# Designing a nanobody against a bacterial mannose-6-phosphate isomerase-related protein

The target is a bacterial protein containing a mannose-6-phosphate isomerase type II C-terminal domain; the sequence shown may cover just one domain.

Target sequence: MMNKIQKPWGHEEIWAQTSNYVGKILVINKGHQLSYQYHQKKEETILVLEGLLEVEFEKSGKREKKILKPGNTFHNPPLQKHRFTALENCRLVEVSTPHLDDVIRLEDNYGRTAE

Starting nanobody: QVQLVESGGGLVQPGGSLRLSCAASGSLSDLLLVGWYRQAPGKQRELVAHITRGGTTNYADSVKGRFTISRDNAKNTVYLQMNSLKPEDTAVYYCNEATGVYSVSGKVLGDPYDSWGQGTQVTVSS

Predicted structure:
Amino acid sequence: MMNKIQKPWGHEEIWAQTSNYVGKILVINKGHQLSYQYHQKKEETILVLEGLLEVEFEKSGKREKKILKPGNTFHNPPLQKHRFTALENCRLVEVSTPHLDDVIRLEDNYGRTAE
Amino acid sequence: QVQLVESGGGLVQPGGSLRLSCAASGSLSDLLLVGWYRQAPGKQRELVAHITRGGTTNYADSVKGRFTISRDNAKNTVYLQMNSLKPEDTAVYYCNEATGVYSVSGKVLGDPYDSWGQGTQVTVSS
């Protein structure tokens, strides 16, 4: 049974959780985006199941963008600044280390940057 | 393997309009995302606008309010309507599937082996 967590951009469904890893489905509504953010310890990889996802990320001090189709993946090691924007309704699979509360938000369209 | 061919460029006065066409050789519905790009002499190619198969559009800041991207699946064509043209819009315009890597400002940073058509020249001059 999946644990569903509502978000301003859609929702998350936790389908696996152990002391060693977490598996989530992210459902991102068309035209919505996550925060521009990073993790101090959490490492994650996402796989696009449905939709078109724009990933904004930092590389060598510069902010770049990439568009991912179904079947594409994106890896966020610790400290990797990133943001996901749904160009169409998206479903993503995320696998990660078990650091569920490890989020530092740098920019947020929904007012969540205050800690 | 859908080929995209650009047309509709030309010479136009500042303030004028042009409509560019991006004709697909196969089914346009096989492409999830199509973009219009441009490259001025001596500059990097940059994204101008893109449109998803579902009709969602996005525009570079420099063209917002002046350019409109659209797609017509019956005609197998993506259009770029360019209004209020300025001399800085002078460039070769290309259409392509919009899945590469780009800067926040829209500069194309993609693989040097990316396939681009011949493009269509737009010249805005008095």

The site spans target strand residues within E54 to I67, along with loop residues including K30, L52, K69 and E88. Numbering is sequential along each chain, not by an antibody scheme.

All structures and outcomes here come from computer prediction, not from laboratory measurement. Each candidate is built on, and compared with, the baseline: the best design so far. Changes always refer to the binder.

## The CDR loops and the target's loops

Problem: What do L32→Y in CDR1 and A98→P in CDR3 do together?

Solution: They are predicted to strengthen binding, and both enter the baseline. Y32 keeps leucine's contacts with target L52 and K69, and its larger ring also reaches P70. P98 gives up alanine's faint touch on target I67 but may stiffen the loop. Elsewhere, binder L33, V101 and V104 gain contacts with target L52, F57 and K65, respectively. Neither change can be credited alone.

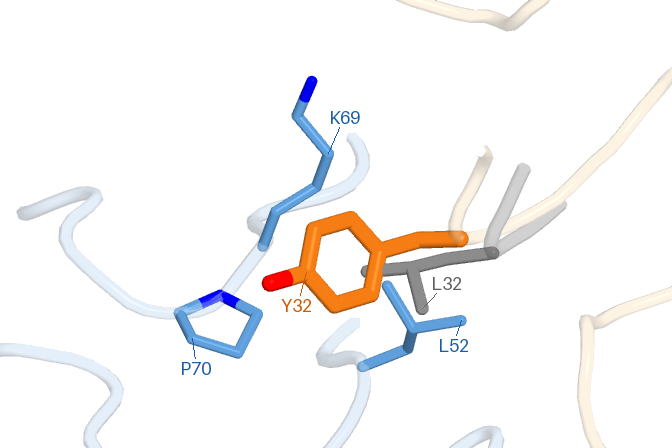
L32→Y beside target L52, K69 and P70, with the old side chain gray, the new one orange and target residues blue. These views use one predicted model apiece and draw its polar contacts as dashes; the description keeps to bonds found in a majority of the models.

Problem: How does Y32→L fare with T52→K in CDR2?

Solution: Predicted affinity is much lower, and the model cannot place the binder reliably. In the baseline, T52 rests against target L52 and E88 and hydrogen-bonds to E88. Since the starting design accommodates L32, the long lysine is the likelier cause, despite its attraction to glutamate.

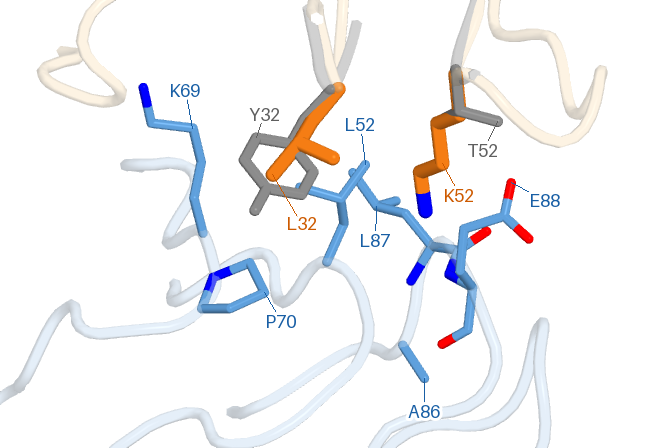
Y32→L and T52→K, overlaid on the baseline pose, near target L52, K69, P70 and E88.

Problem: What follows from G54→R in CDR2?

Solution: The predicted effect is positive, and R54 joins the baseline. Glycine only grazes target E88, whereas arginine lies against it. Added surface and opposite charge plausibly help, although no salt bridge is modelled.

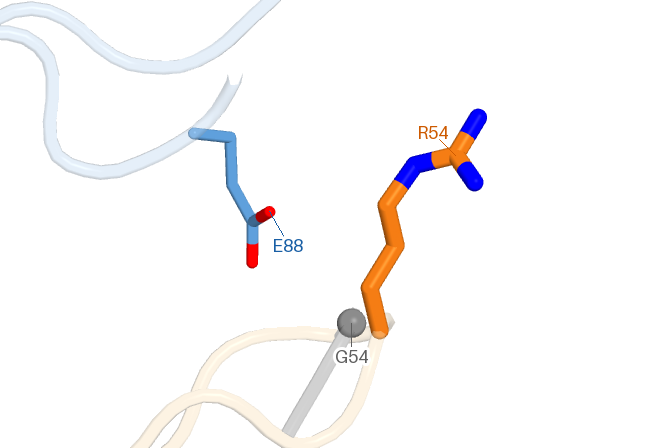
G54→R beside target E88.

## CDR3 along the target's strands

Problem: What happens with L109→F in CDR3?

Solution: This change is predicted to weaken binding sharply. Both side chains lean on target E64, so the contacts do not explain the loss.

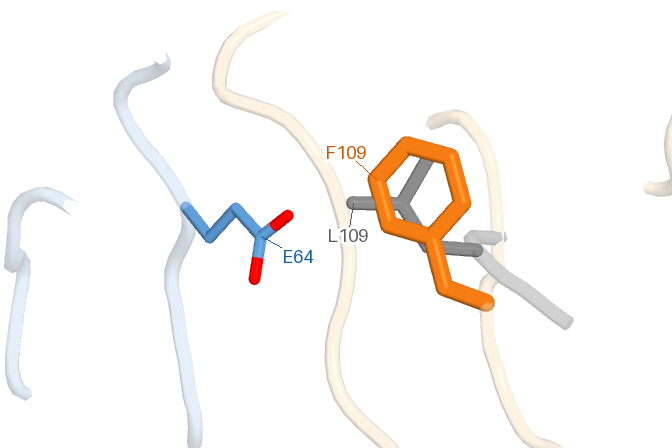
L109→F beside target E64.

Problem: And with L109→Y?

Solution: Predicted affinity is lower, though less severely than with phenylalanine. Tyrosine also keeps the contact with target E64. Both results suggest that a rigid ring suits this spot less well than branched leucine.

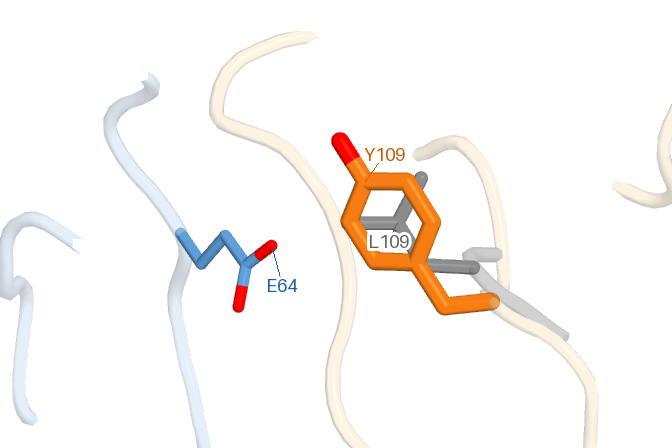
L109→Y beside target E64.

Problem: What does Y102→D in CDR3 do?

Solution: The predicted effect is strongly negative, with no dependable binding arrangement. Y102 hydrogen-bonds to target E54, pairs backbone to backbone with K65, and nestles against K65, K66 and I67. Aspartate probably loses that broad packing while bringing negative charge near E54.

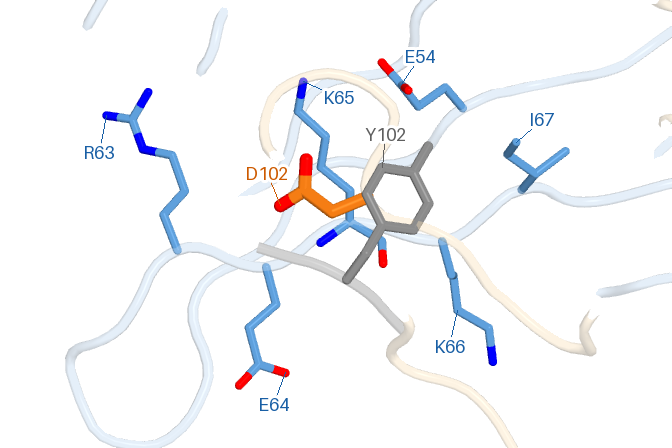
Y102→D, overlaid on the baseline pose, near target E54, K65, K66 and I67.

Problem: How does Y102→R fare with G100→S, also in CDR3?

Solution: Predicted affinity falls steeply, and the binder's placement becomes uncertain. Arginine could complement target E54, but it lacks the ring and would sit near target K65 and K66. G100 only brushes those lysines, yet serine may restrict its backbone. Either change could contribute.

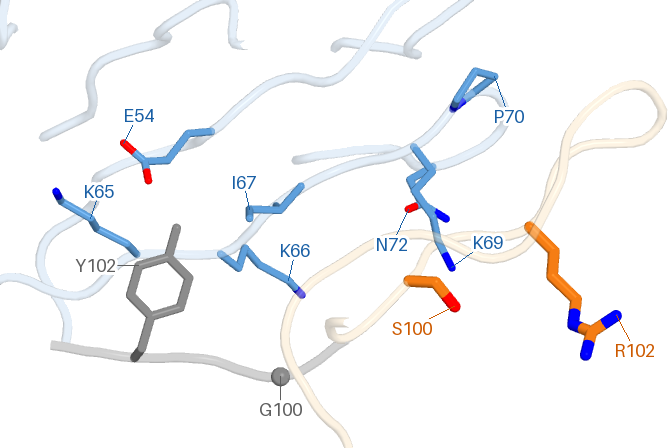
Y102→R and G100→S, overlaid on the baseline pose, near target E54, K65, K66 and I67.

Problem: What about Y102→Q alone?

Solution: It is predicted to weaken binding greatly, leaving no trustworthy complex. Glutamine is neutral and can donate hydrogen bonds, so charge cannot explain every loss here. Tyrosine's shape and reach toward target E54 probably matter.

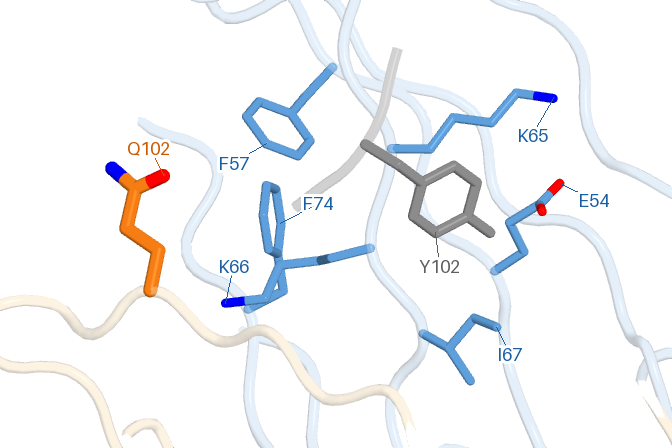
Y102→Q, overlaid on the baseline pose, near target E54, K65, K66 and I67.

Problem: What do the CDR3 changes V101→R and D114→G do together?

Solution: Predicted affinity is higher, and both are carried forward. V101 touches target F57, E64 and K66. R101 keeps F57, loses K66 and forms a salt bridge with E64, though it approaches the similarly charged K59. Position 114 makes no lasting contact before or after. The bridge is a plausible cause, but the changes are not separated.

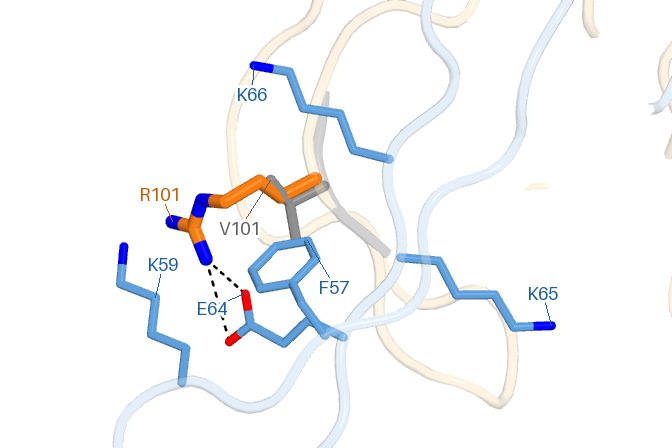
V101→R among target F57, K59, E64, K65 and K66.

Problem: How does Y102→Q fare on this baseline?

Solution: The predicted effect is again strongly negative, and the docking is unreliable. The neighboring R101 apparently cannot compensate for losing tyrosine's interactions with target E54 and K65 to I67.

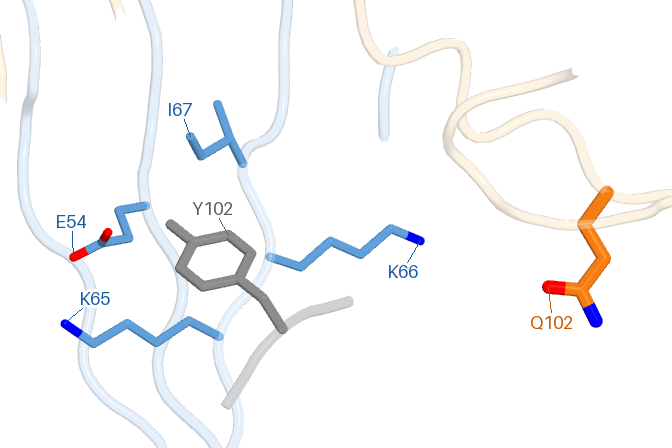
Y102→Q, overlaid on the baseline pose, with target E54, K65, K66 and I67.

Problem: What follows from P98→W with T99→D in CDR3?

Solution: The pair is predicted to weaken binding severely, and no convincing complex emerges. In this baseline P98 rests against target I67, while T99 skims K66, I67 and K69. Tryptophan may crowd the site or alter the loop, and any attraction between aspartate and the lysines is evidently insufficient. Their separate effects are unknown.

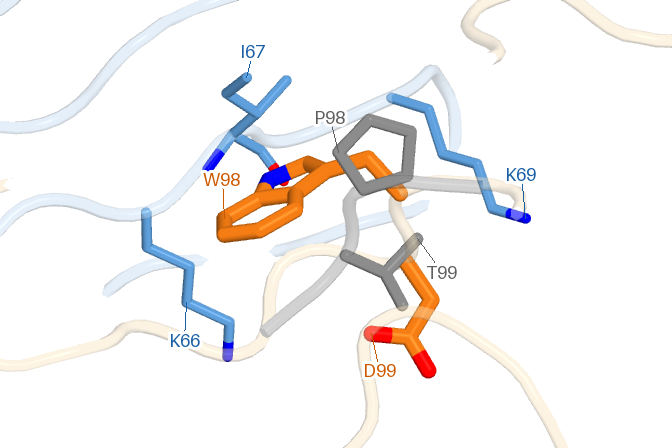
P98→W and T99→D, overlaid on the baseline pose, near target K66, I67 and K69.

Problem: What does R101→K do?

Solution: Predicted affinity is lower. Lysine retains the contact with target F57, the salt bridge to E64 and the proximity to K59, so the contacts leave the difference unexplained. Arginine's flat, spread-out charged group may fit better.

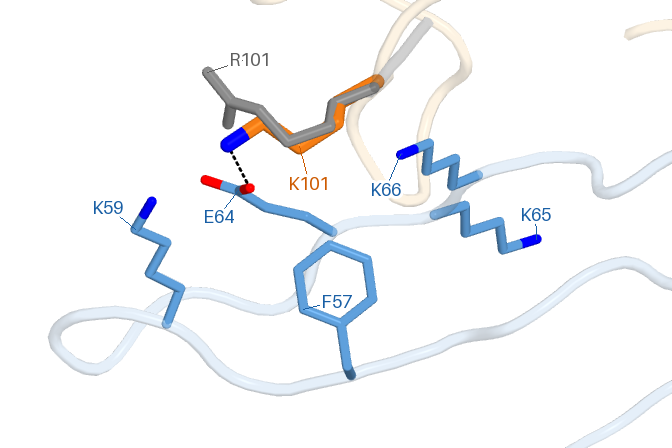
R101→K among target F57, K59, E64, K65 and K66.

## The CDR1 and CDR3 side of the interface

Problem: How do Y32→S and Y102→Q fare together?

Solution: Predicted affinity is far lower, with the binder's position unresolved. Small serine presumably covers less of target L52, K69 and P70. However, Y102→Q alone already causes a large predicted loss, so this candidate says little about position 32.

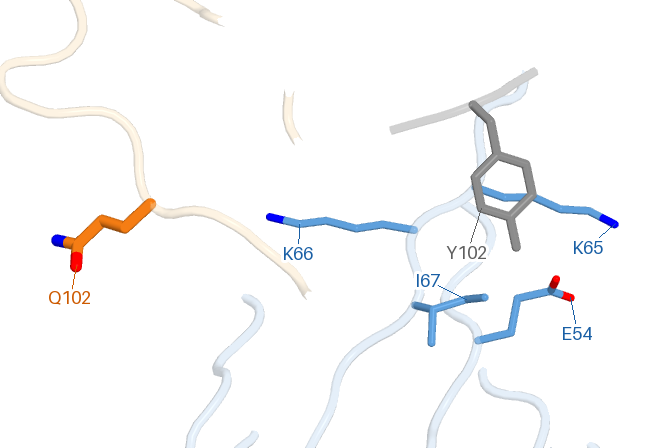
Y102→Q, overlaid on the baseline pose, beside target E54, K65, K66 and I67.

Problem: What happens with T99→W and G100→Y?

Solution: The predicted effect is heavily negative, and the model finds no secure placement. The original small residues only lightly touch the target between K65 and K69. Two large rings may crowd that stretch or distort the loop leading to binder R101 and Y102.

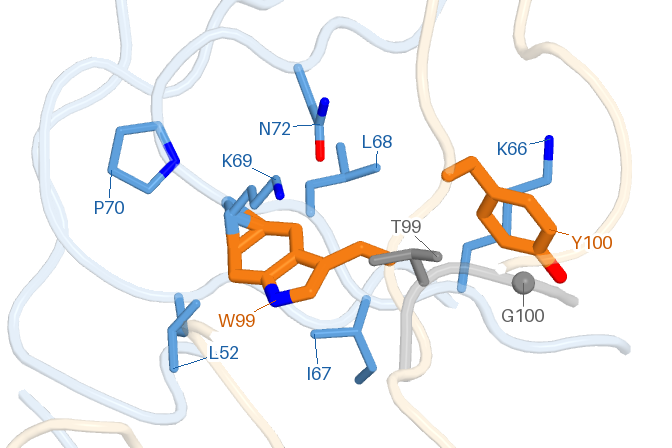
T99→W and G100→Y near target K66, I67 and K69.

Problem: What does P112→G in CDR3 do?

Solution: It is predicted to strengthen binding, and G112 enters the baseline. Neither residue touches the target consistently, but binder Y102 now presses against target E54 as well as hydrogen-bonding to it. Removing proline's constraint may let the loop settle more closely.

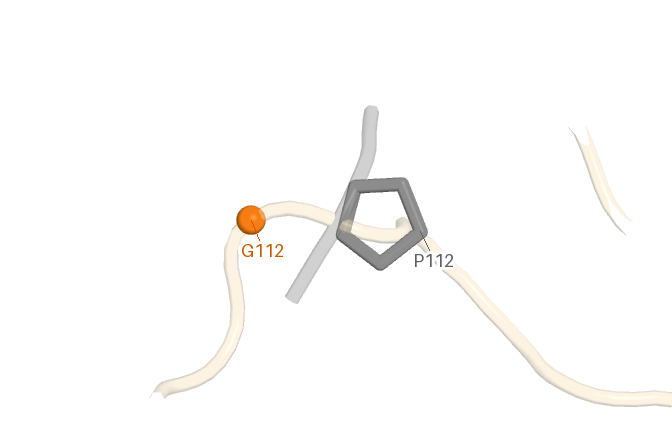
P112→G, with no target residue near enough to draw.

Problem: How does P98→K fare with Y102→F?

Solution: Predicted affinity drops dramatically, and the binding arrangement is uncertain. Phenylalanine keeps the ring but lacks the hydroxyl for bonding to target E54. Lysine replaces a rigid proline, which now just grazes target I67, and adds positive charge near a lysine-rich surface. This pair cannot establish whether the hydroxyl is essential.

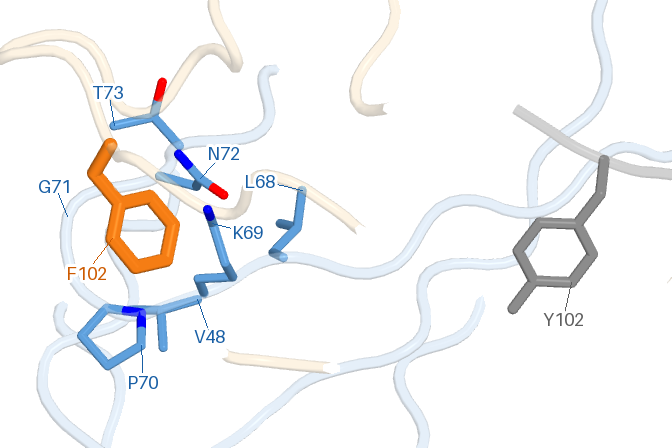
Y102→F, overlaid on the baseline pose, with target residues including K69, P70 and N72.

Problem: What do Y32→D and L109→F do together?

Solution: They are predicted to weaken binding substantially. D32 still touches target L52 and K69 and gains a salt bridge to K69, but loses P70. F109 stays against target E64, while binder Y102 loses its packing with E54 and K66. L109→F alone gives a large predicted loss on an earlier baseline, so aspartate's own effect is unclear.

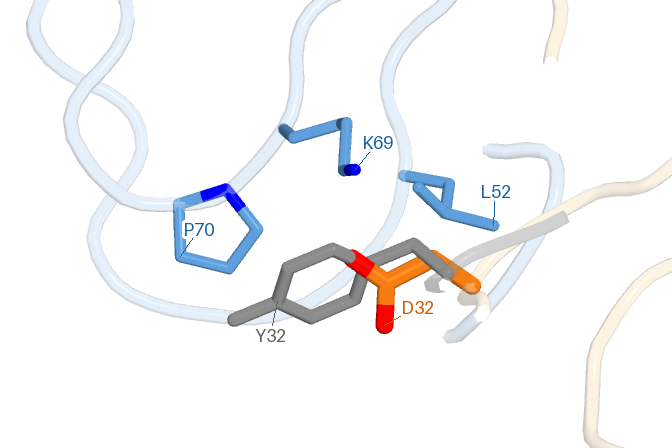
Y32→D beside target L52, K69 and P70.

## The whole interface

The best design carries L32→Y, G54→R, A98→P, V101→R, P112→G and D114→G. Its predicted affinity is much higher than the starting design's, and its interface is modelled confidently.

Final nanobody: QVQLVESGGGLVQPGGSLRLSCAASGSLSDLYLVGWYRQAPGKQRELVAHITRRGTTNYADSVKGRFTISRDNAKNTVYLQMNSLKPEDTAVYYCNEPTGRYSVSGKVLGDGYGSWGQGTQVTVSS

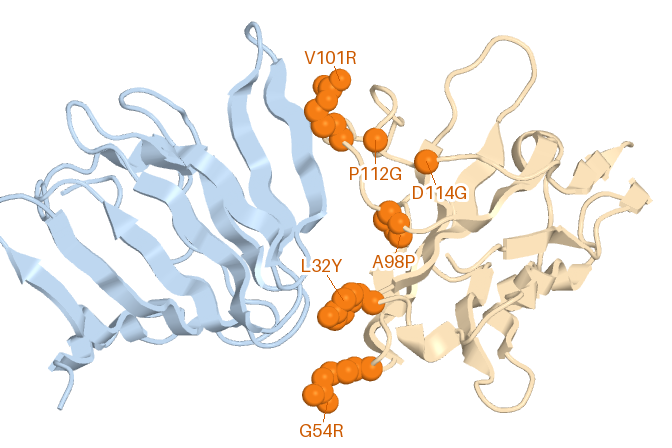
The final complex, with the target pale blue, the binder pale orange and side chains that differ from the start as orange spheres.

Along the target's strands, the predictions favor tyrosine at binder position 102, bonding to target E54 and lying across K65 to I67. They prefer arginine to lysine at 101, facing target F57 and E64, and leucine to an aromatic ring at 109. Glycine is favored over proline at 112, probably through loop shape.

At the target's loops, they favor arginine at binder 54 against target E88. The best design also has Y32 covering target L52, K69 and P70, and keeps the small hydrogen-bonding T52 by E88. Binder L33 and V104 add packing, T56 bonds to target K30 and E88, and E97 forms a salt bridge with K69, although no candidate tests these four.

The predictions disfavor aspartate or glutamine at 102 and rings at 109. More tentatively, since these come from paired changes, they argue against lysine at 52 and bulky replacements at 98 to 100. Complementary charge appears useful only when the side chain's shape also fits.